Q: The target is a universal stress protein from Burkholderiaceae.

Target sequence: MLRVLVPVNGSAHALDAVRHAAFMFRDRCVSEVVLLNVQPPLEFGRASAFHSLAALRKLEEASGEAALRDARSILDDAGASYVAQIKVGDVAQTIAQAAAANDCDAIVMGTAGRTAVGALLAGRLTNKLIRMSRVPVTLVK

Starting binder: MKIKVKAIRVEQLDGDDDEAAEEIIDEIIEEFENSDYDILVIDSLNEKNKGKEKSADAFIKKYIESVERRSR

Here is the predicted structure of the unmutated complex.
Amino acid sequence: MLRVLVPVNGSAHALDAVRHAAFMFRDRCVSEVVLLNVQPPLEFGRASAFHSLAALRKLEEASGEAALRDARSILDDAGASYVAQIKVGDVAQTIAQAAAANDCDAIVMGTAGRTAVGALLAGRLTNKLIRMSRVPVTLVK
Amino acid sequence: MKIKVKAIRVEQLDGDDDEAAEEIIDEIIEEFENSDYDILVIDSLNEKNKGKEKSADAFIKKYIESVERRSR
């Protein structure tokens, strides 16, 4: 019985990773998917000065749920067993920590595709995550 | 249709192994992105997952079996 963590950020590449996880579930390789959206800390000095903690949490939750919507639809259509989480923090560190906290056997994520333009920033994140992760990282093109 | 999967294990060395592992992993990712492989599984062994090789091997084996089953 395998549990996989799939980070999502609303991009097409993240949804490709979700579709792959749905395939793994349908093929009975995976028994549960953990969807994770990582929100950056709110960096607006004025926003933090004018908003309660509860208001900032609501903004992060709304942004995270919007990022998760299509991923949930893919897994719902596949009949997959999953849970979804929204966390705030450094993206690579938060992903690695969530995989450990949820007892995941692997992380499944999309790449920036085959072009070099977006790959530089995504490659740095992916590299950091692979070095930090306690479990295998599966990259899906 | 056949899905092409590659699996690689990288051992992080003691001392300055963060820099060395970073360079090796960059090269692996670049080769993957420029290849016709569809999927890359990377298991990076570090102090935090030392001794978990059997769990990682079990995942990789099940995963490769799943992909091969679909390709048949």

A: All structures and outcomes here are computed predictions, not experimental measurements.

Q: What does changing the binder's Glu22 to Asp and Glu33 to Arg do to binding?

A: Predicted binding is unaltered. Both sit in the first helix. Asp22 forms a salt bridge with target Arg131, replacing Glu22's packing there and its backbone hydrogen bond to target Asn127. Arg33 keeps a backbone hydrogen bond to target Lys141, which needs no particular side chain.

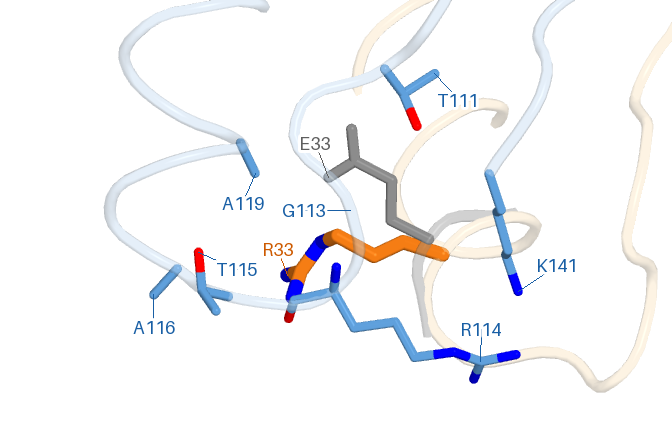
Glu33 to Arg near target Thr111 and Lys141, with the old side chain gray, the new one orange and target residues blue. Here and below, any dashes link polar atoms that lie close in one sampled model; some don't hold up in repeat predictions, and the text doesn't count them.

Q: Is a variant with Ile39 to Phe and Arg69 to Gln likely to gain or lose affinity?

A: Likely neither. On the binder's second strand, Phe39 keeps the contact with target His20 and also reaches Val140. In the second helix, Gln69 gives up the salt bridge to target Asp27. A gain and a loss may cancel, but the pair cannot show that.

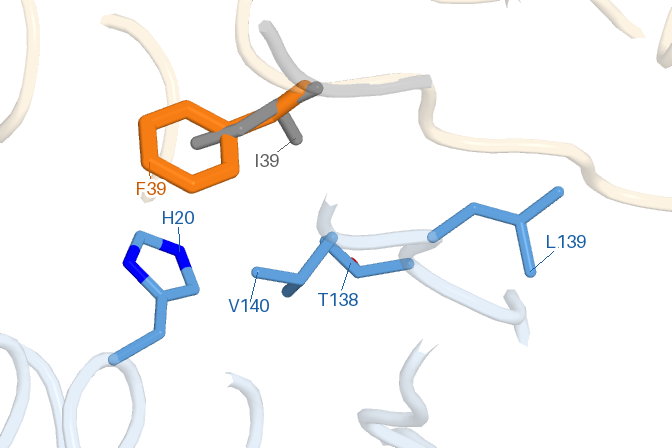
Ile39 to Phe beside target His20 and Val140.

Q: Would the binder bind better or worse after Lys52 to Leu?

A: Neither, it should be similar. This loop lysine only grazes target Arg134. Leucine rests against that arginine, but binder Lys48 loses its own contact there, so one contact seems to replace another.

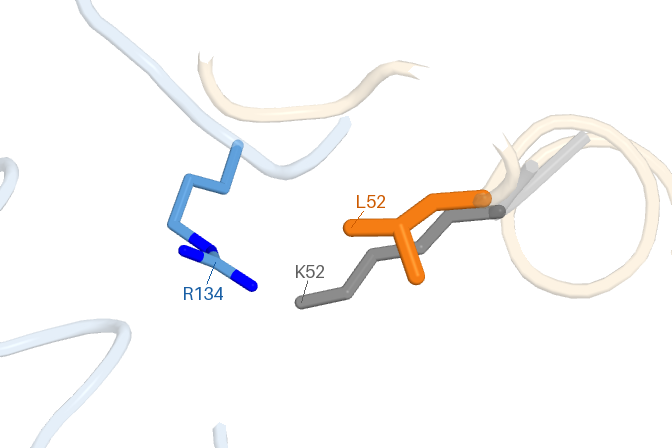
Lys52 to Leu next to target Arg134.

Q: Do Asp43 to His and Ser55 to Arg bring stronger binding than the parent sequence has?

A: Yes, stronger binding is predicted, and this variant becomes the parent sequence. On the second strand, Asp43 lies against target Pro136; histidine also contacts Val135 and hydrogen-bonds to the backbone of Arg134. In the second helix, Ser55 has no lasting partner, whereas arginine forms salt bridges with target Asp103 and Asp105 and a hydrogen bond to Asp103's backbone. Its length and charge suit that acidic patch, though either change could be responsible.

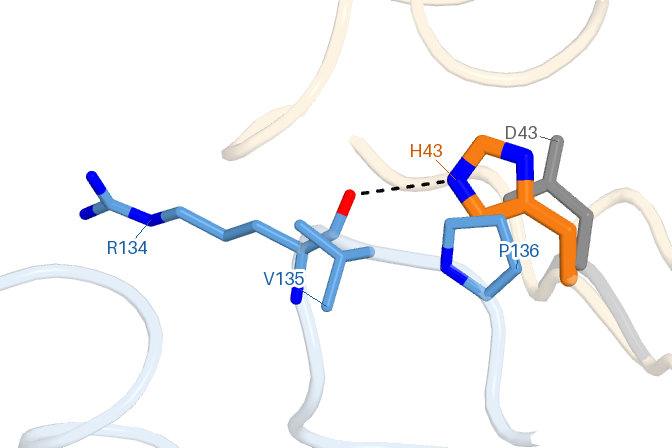
Asp43 to His alongside target Arg134, Val135 and Pro136.

Q: Do Asp18 to Glu and Arg69 to His reduce binding?

A: No, predicted binding holds. In the first helix, Glu18 preserves the aspartate's salt bridge with target Arg131. His69 drops the bridge to target Asp27, which suggests that pairing is dispensable here.

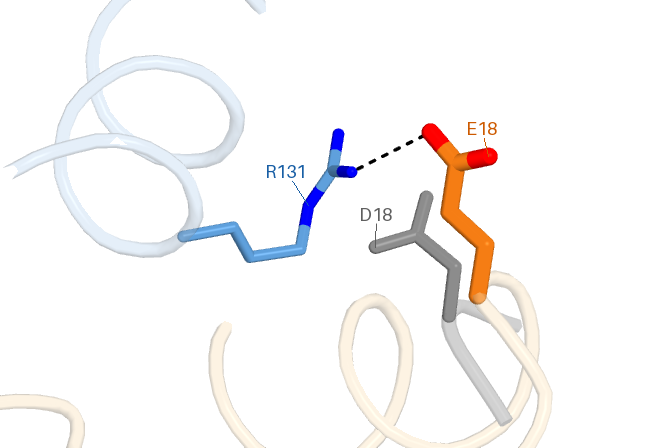
Asp18 to Glu near target Arg131.

Q: Is Ile29 to Leu affinity-enhancing, affinity-reducing or affinity-neutral?

A: Affinity-neutral, as modelled. From the first helix, both side chains lie against target Thr126, Asn127 and Ile130. The patch apparently accepts either branching pattern.

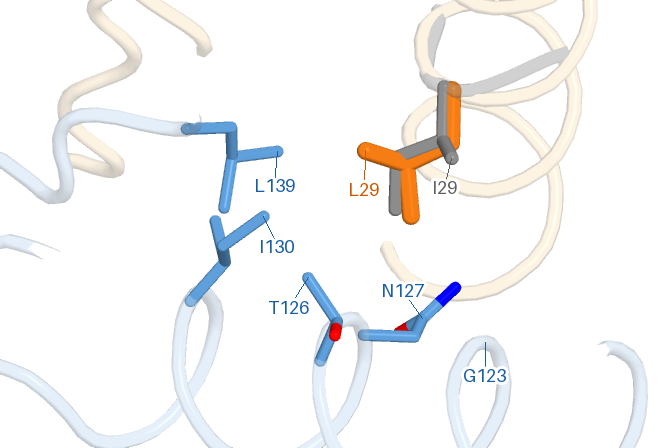
Ile29 to Leu facing target Thr126, Asn127 and Ile130.

Q: What is the consequence of Ser44 to Ala?

A: Binding is predicted to stay the same. Both small side chains on the second strand touch target Ile130, so the serine hydroxyl seems to add little.

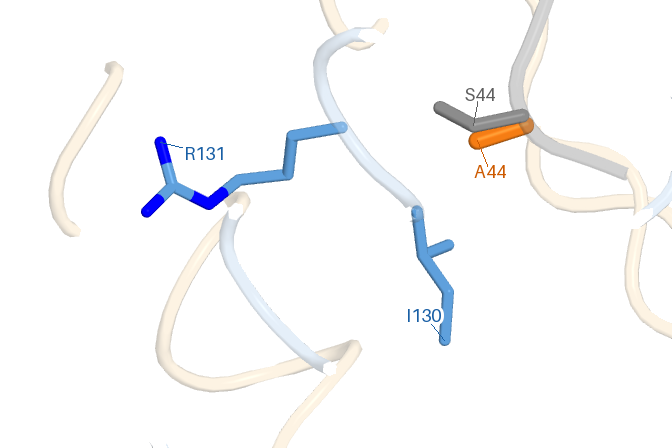
Ser44 to Ala by target Ile130 and Arg131.

Q: Are Phe32 to Gln and Phe59 to Met likely to gain or lose affinity?

A: Likely to lose it, by a large margin. In the first helix, Gln32 keeps the backbone hydrogen bond to target Lys141 but loses the ring's packing against Leu139 and Lys141. In the second helix, Phe59 covers target Met24, Ala106 and Pro136; methionine keeps Met24 and shifts toward Leu2, Cys29 and Val30. Binder His43 also loses its hydrogen bond. Poorer nonpolar packing is a plausible cause, but neither change can be blamed alone.

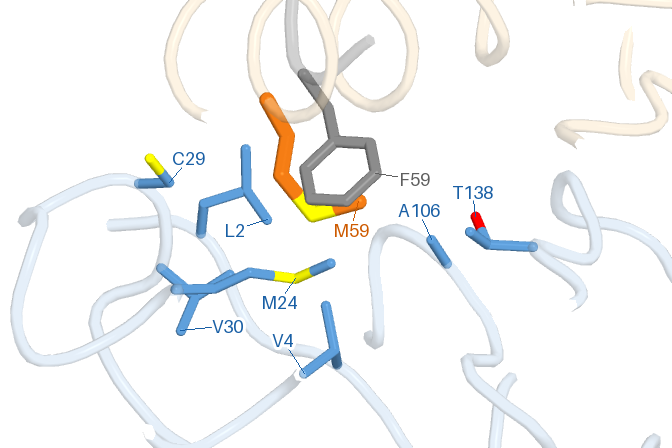
Phe59 to Met among target Leu2, Met24, Cys29, Val30 and Ala106, with the old binder laid onto the new pose.

Q: Would binding be better or worse after Glu33 to Leu and Tyr63 to Gly?

A: Neither, it should be similar. Leu33 trades a hydrogen bond with target Thr111 for packing. In the second helix, Tyr63 hydrogen-bonds to target His20 and lies against Met24, Cys29 and Thr138, while glycine only brushes Met24. Binder Arg70 picks up a hydrogen bond to His20, but the contacts do not fully explain why so much loss is tolerated.

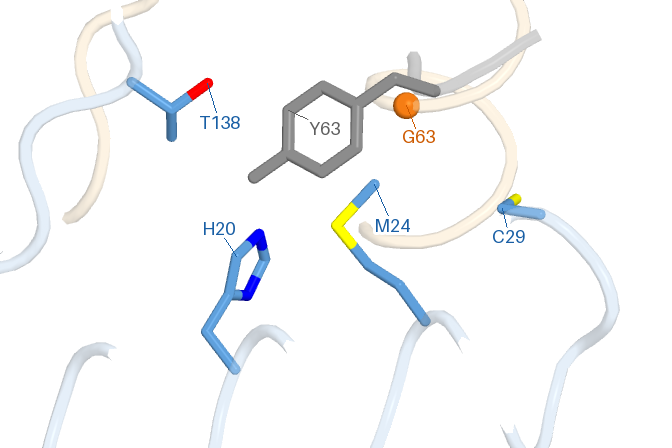
Tyr63 to Gly opposite target His20, Met24, Cys29 and Thr138.

Q: Does Arg55 to Leu give stronger binding than the parent sequence?

A: No, predicted binding weakens, so Arg55 stays. Leucine cannot form the salt bridges with target Asp103 and Asp105 and finds no steady contact instead. This lone change suggests that arginine contributes to the earlier gain.

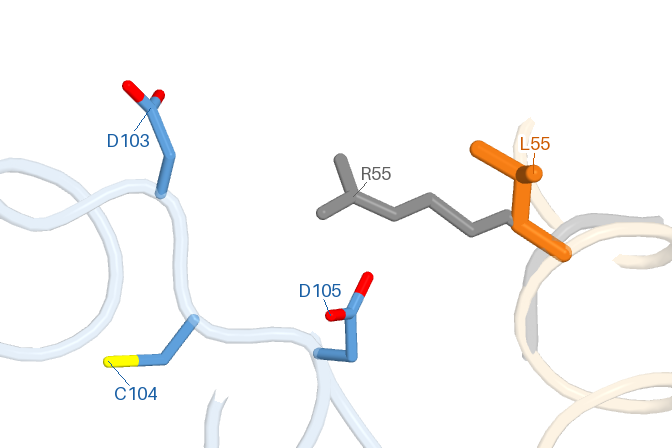
Arg55 to Leu near target Asp103 and Asp105.

Q: Does Ser44 to Gln reduce binding?

A: No, it is expected to hold. The longer side chain leaves target Ile130 for Arg131, apparently an even exchange.

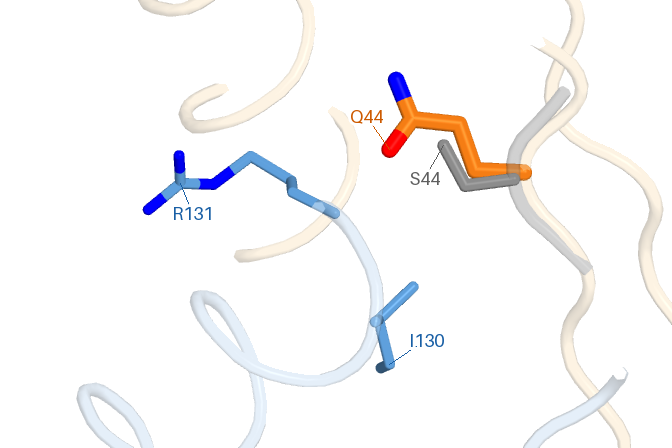
Ser44 to Gln beside target Ile130 and Arg131.

Q: How would you categorise Phe59 to Ile?

A: Affinity-neutral in the prediction. Isoleucine contacts target Leu2 and Asp105 instead of Met24, Ala106 and Pro136. Binder Arg55 also lets go of target Asp103 without evident cost. A ring at position 59 thus seems optional, which casts suspicion on Gln32 in the earlier large loss, although methionine may behave differently from isoleucine.

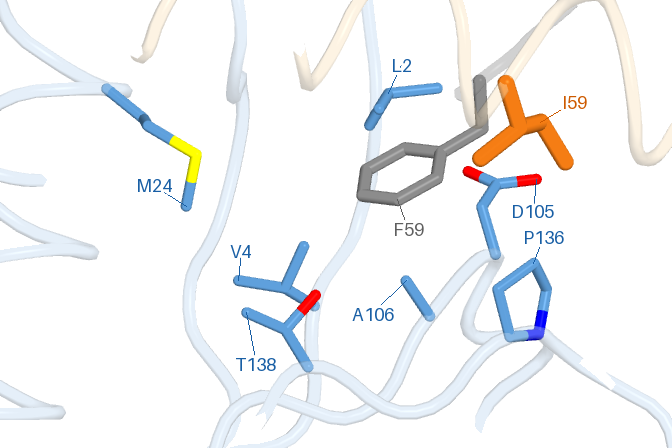
Phe59 to Ile among target Leu2, Met24, Asp105, Ala106 and Pro136.

Q: What does Ile39 to Phe do on its own?

A: It enhances predicted binding, and this variant becomes the parent sequence. The larger ring spans target His20 and Val140, where isoleucine reaches only His20, probably burying more nonpolar surface. The same change shows no gain when paired with Gln69, but that variant also lacks His43 and Arg55, so the reason for the difference is unclear.

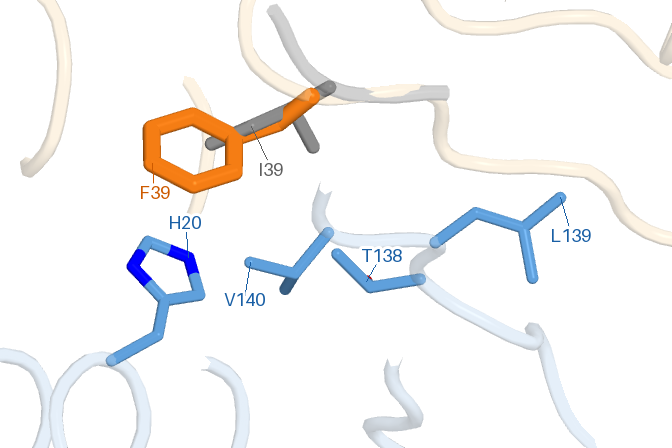
Ile39 to Phe against target His20 and Val140.

Q: Are Ile29 to Leu and Ser44 to His likely to gain or lose affinity?

A: Affinity probably holds. Leu29 adds target Asn127 to the contacts with Thr126 and Ile130. His44 keeps target Ile130, reaches Arg131 and hydrogen-bonds to its backbone. These extra contacts bring no evident benefit.

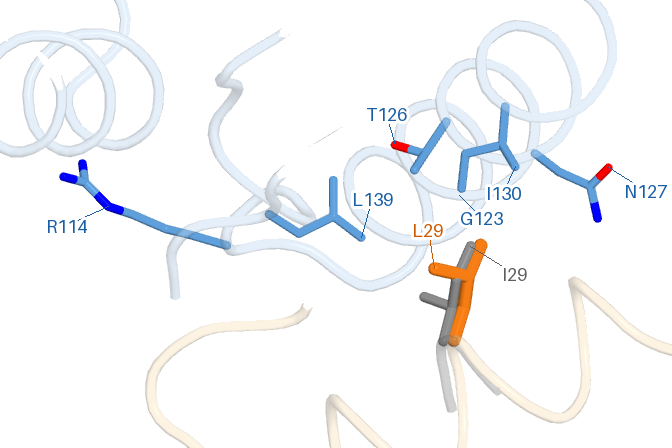
Ile29 to Leu near target Thr126, Asn127 and Ile130.

Q: Would the binder do better or worse with Glu33 to Arg alone?

A: Neither, binding should be similar. Arginine loses the hydrogen bond to target Thr111 and only skims that residue, Ala112, Gly123 and Lys141. With acidic, basic and nonpolar residues all tolerated, this side chain seems to matter little.

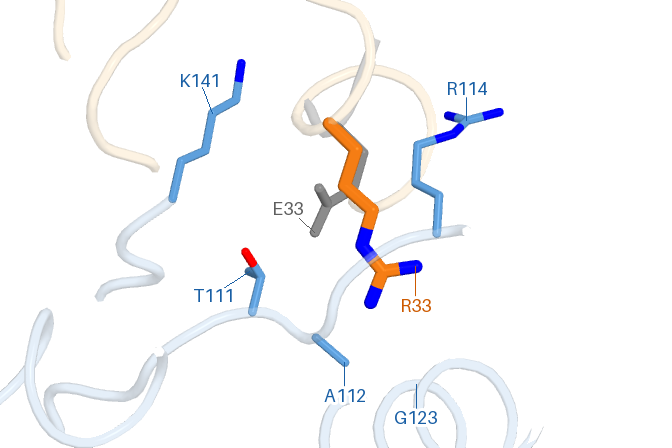
Glu33 to Arg near target Thr111, Ala112, Gly123 and Lys141.

Q: Do Ala21 to Val and Arg70 to Met strengthen binding?

A: No, predicted binding matches the parent sequence. In the first helix, valine turns a glancing contact with target Arg131 into a closer one. In the second, Met70 leans on target Phe23 as arginine does, suggesting that this contact needs no charge.

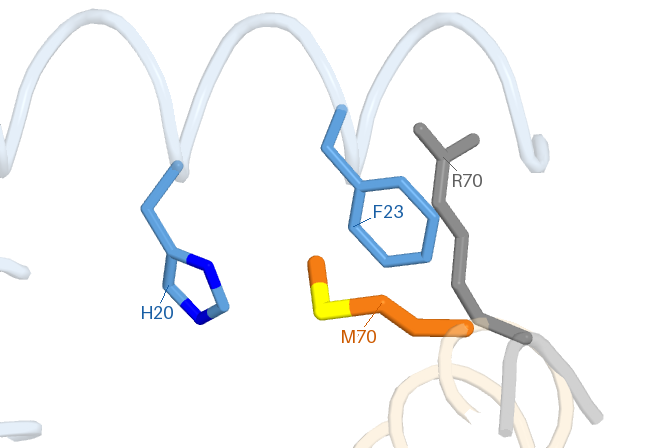
Arg70 to Met by target His20 and Phe23.

Q: Do Asp36 to Asn and Tyr37 to Phe reduce binding?

A: No, it holds in the model. In this loop, residue 36 hardly meets target Lys141 either way, and residue 37 hydrogen-bonds to it through the backbone. Neither the lost charge nor the lost hydroxyl has an evident role at the interface.

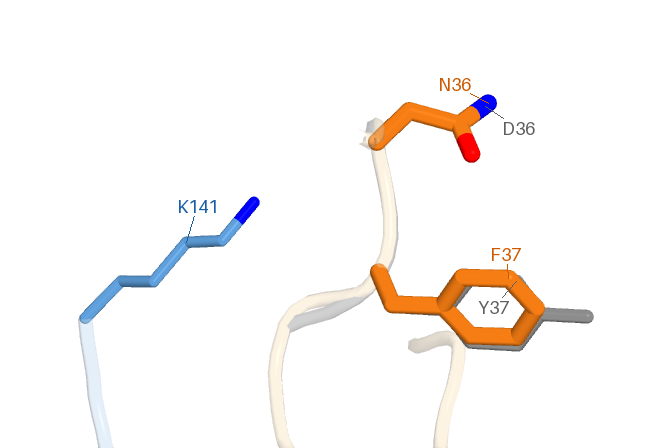
Tyr37 to Phe and Asp36 to Asn around target Lys141.

Q: Which design is best overall?

A: The one carrying Ile39 to Phe, Asp43 to His and Ser55 to Arg. Its interface is confidently modelled, and it is predicted to bind better than the start.

Final sequence: MKIKVKAIRVEQLDGDDDEAAEEIIDEIIEEFENSDYDFLVIHSLNEKNKGKEKRADAFIKKYIESVERRSR

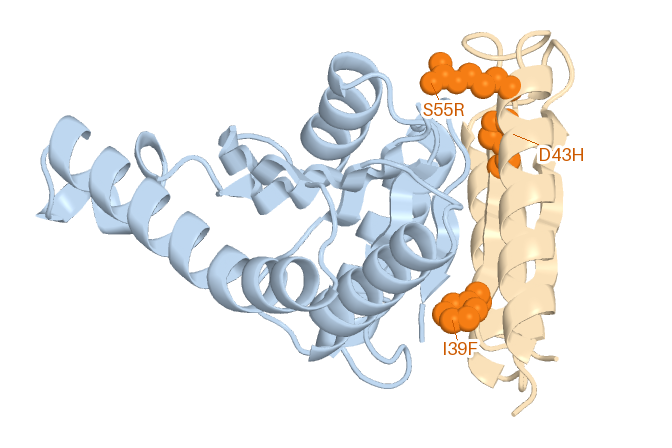
The whole final complex, with the target pale blue, the binder pale orange and the changed side chains as orange spheres.

Q: What does this target want from a binder?

A: The predictions favor a strand paired with the target's own, flanked by helices. Binder Leu40 and Ile42 make backbone hydrogen bonds to target Leu139 and Val137, while Ile25 and Ile29 cover the surface around target Ile130. Of these, only position 29 is varied, and leucine serves equally well.

The clearest preferences are phenylalanine at binder position 39, spanning target His20 and Val140, and arginine at 55, facing target Asp103 and Asp105. His43, against target Val135 and Pro136, is worth keeping, though its benefit is never isolated. Phe32 against target Leu139 and Lys141 is the cautious choice, and position 59 accepts phenylalanine or isoleucine. Binder positions 33 and 44 tolerate quite different side chains.

The predictions argue against leucine at 55, which leaves the acidic patch unpaired, and above all against combining glutamine at 32 with methionine at 59.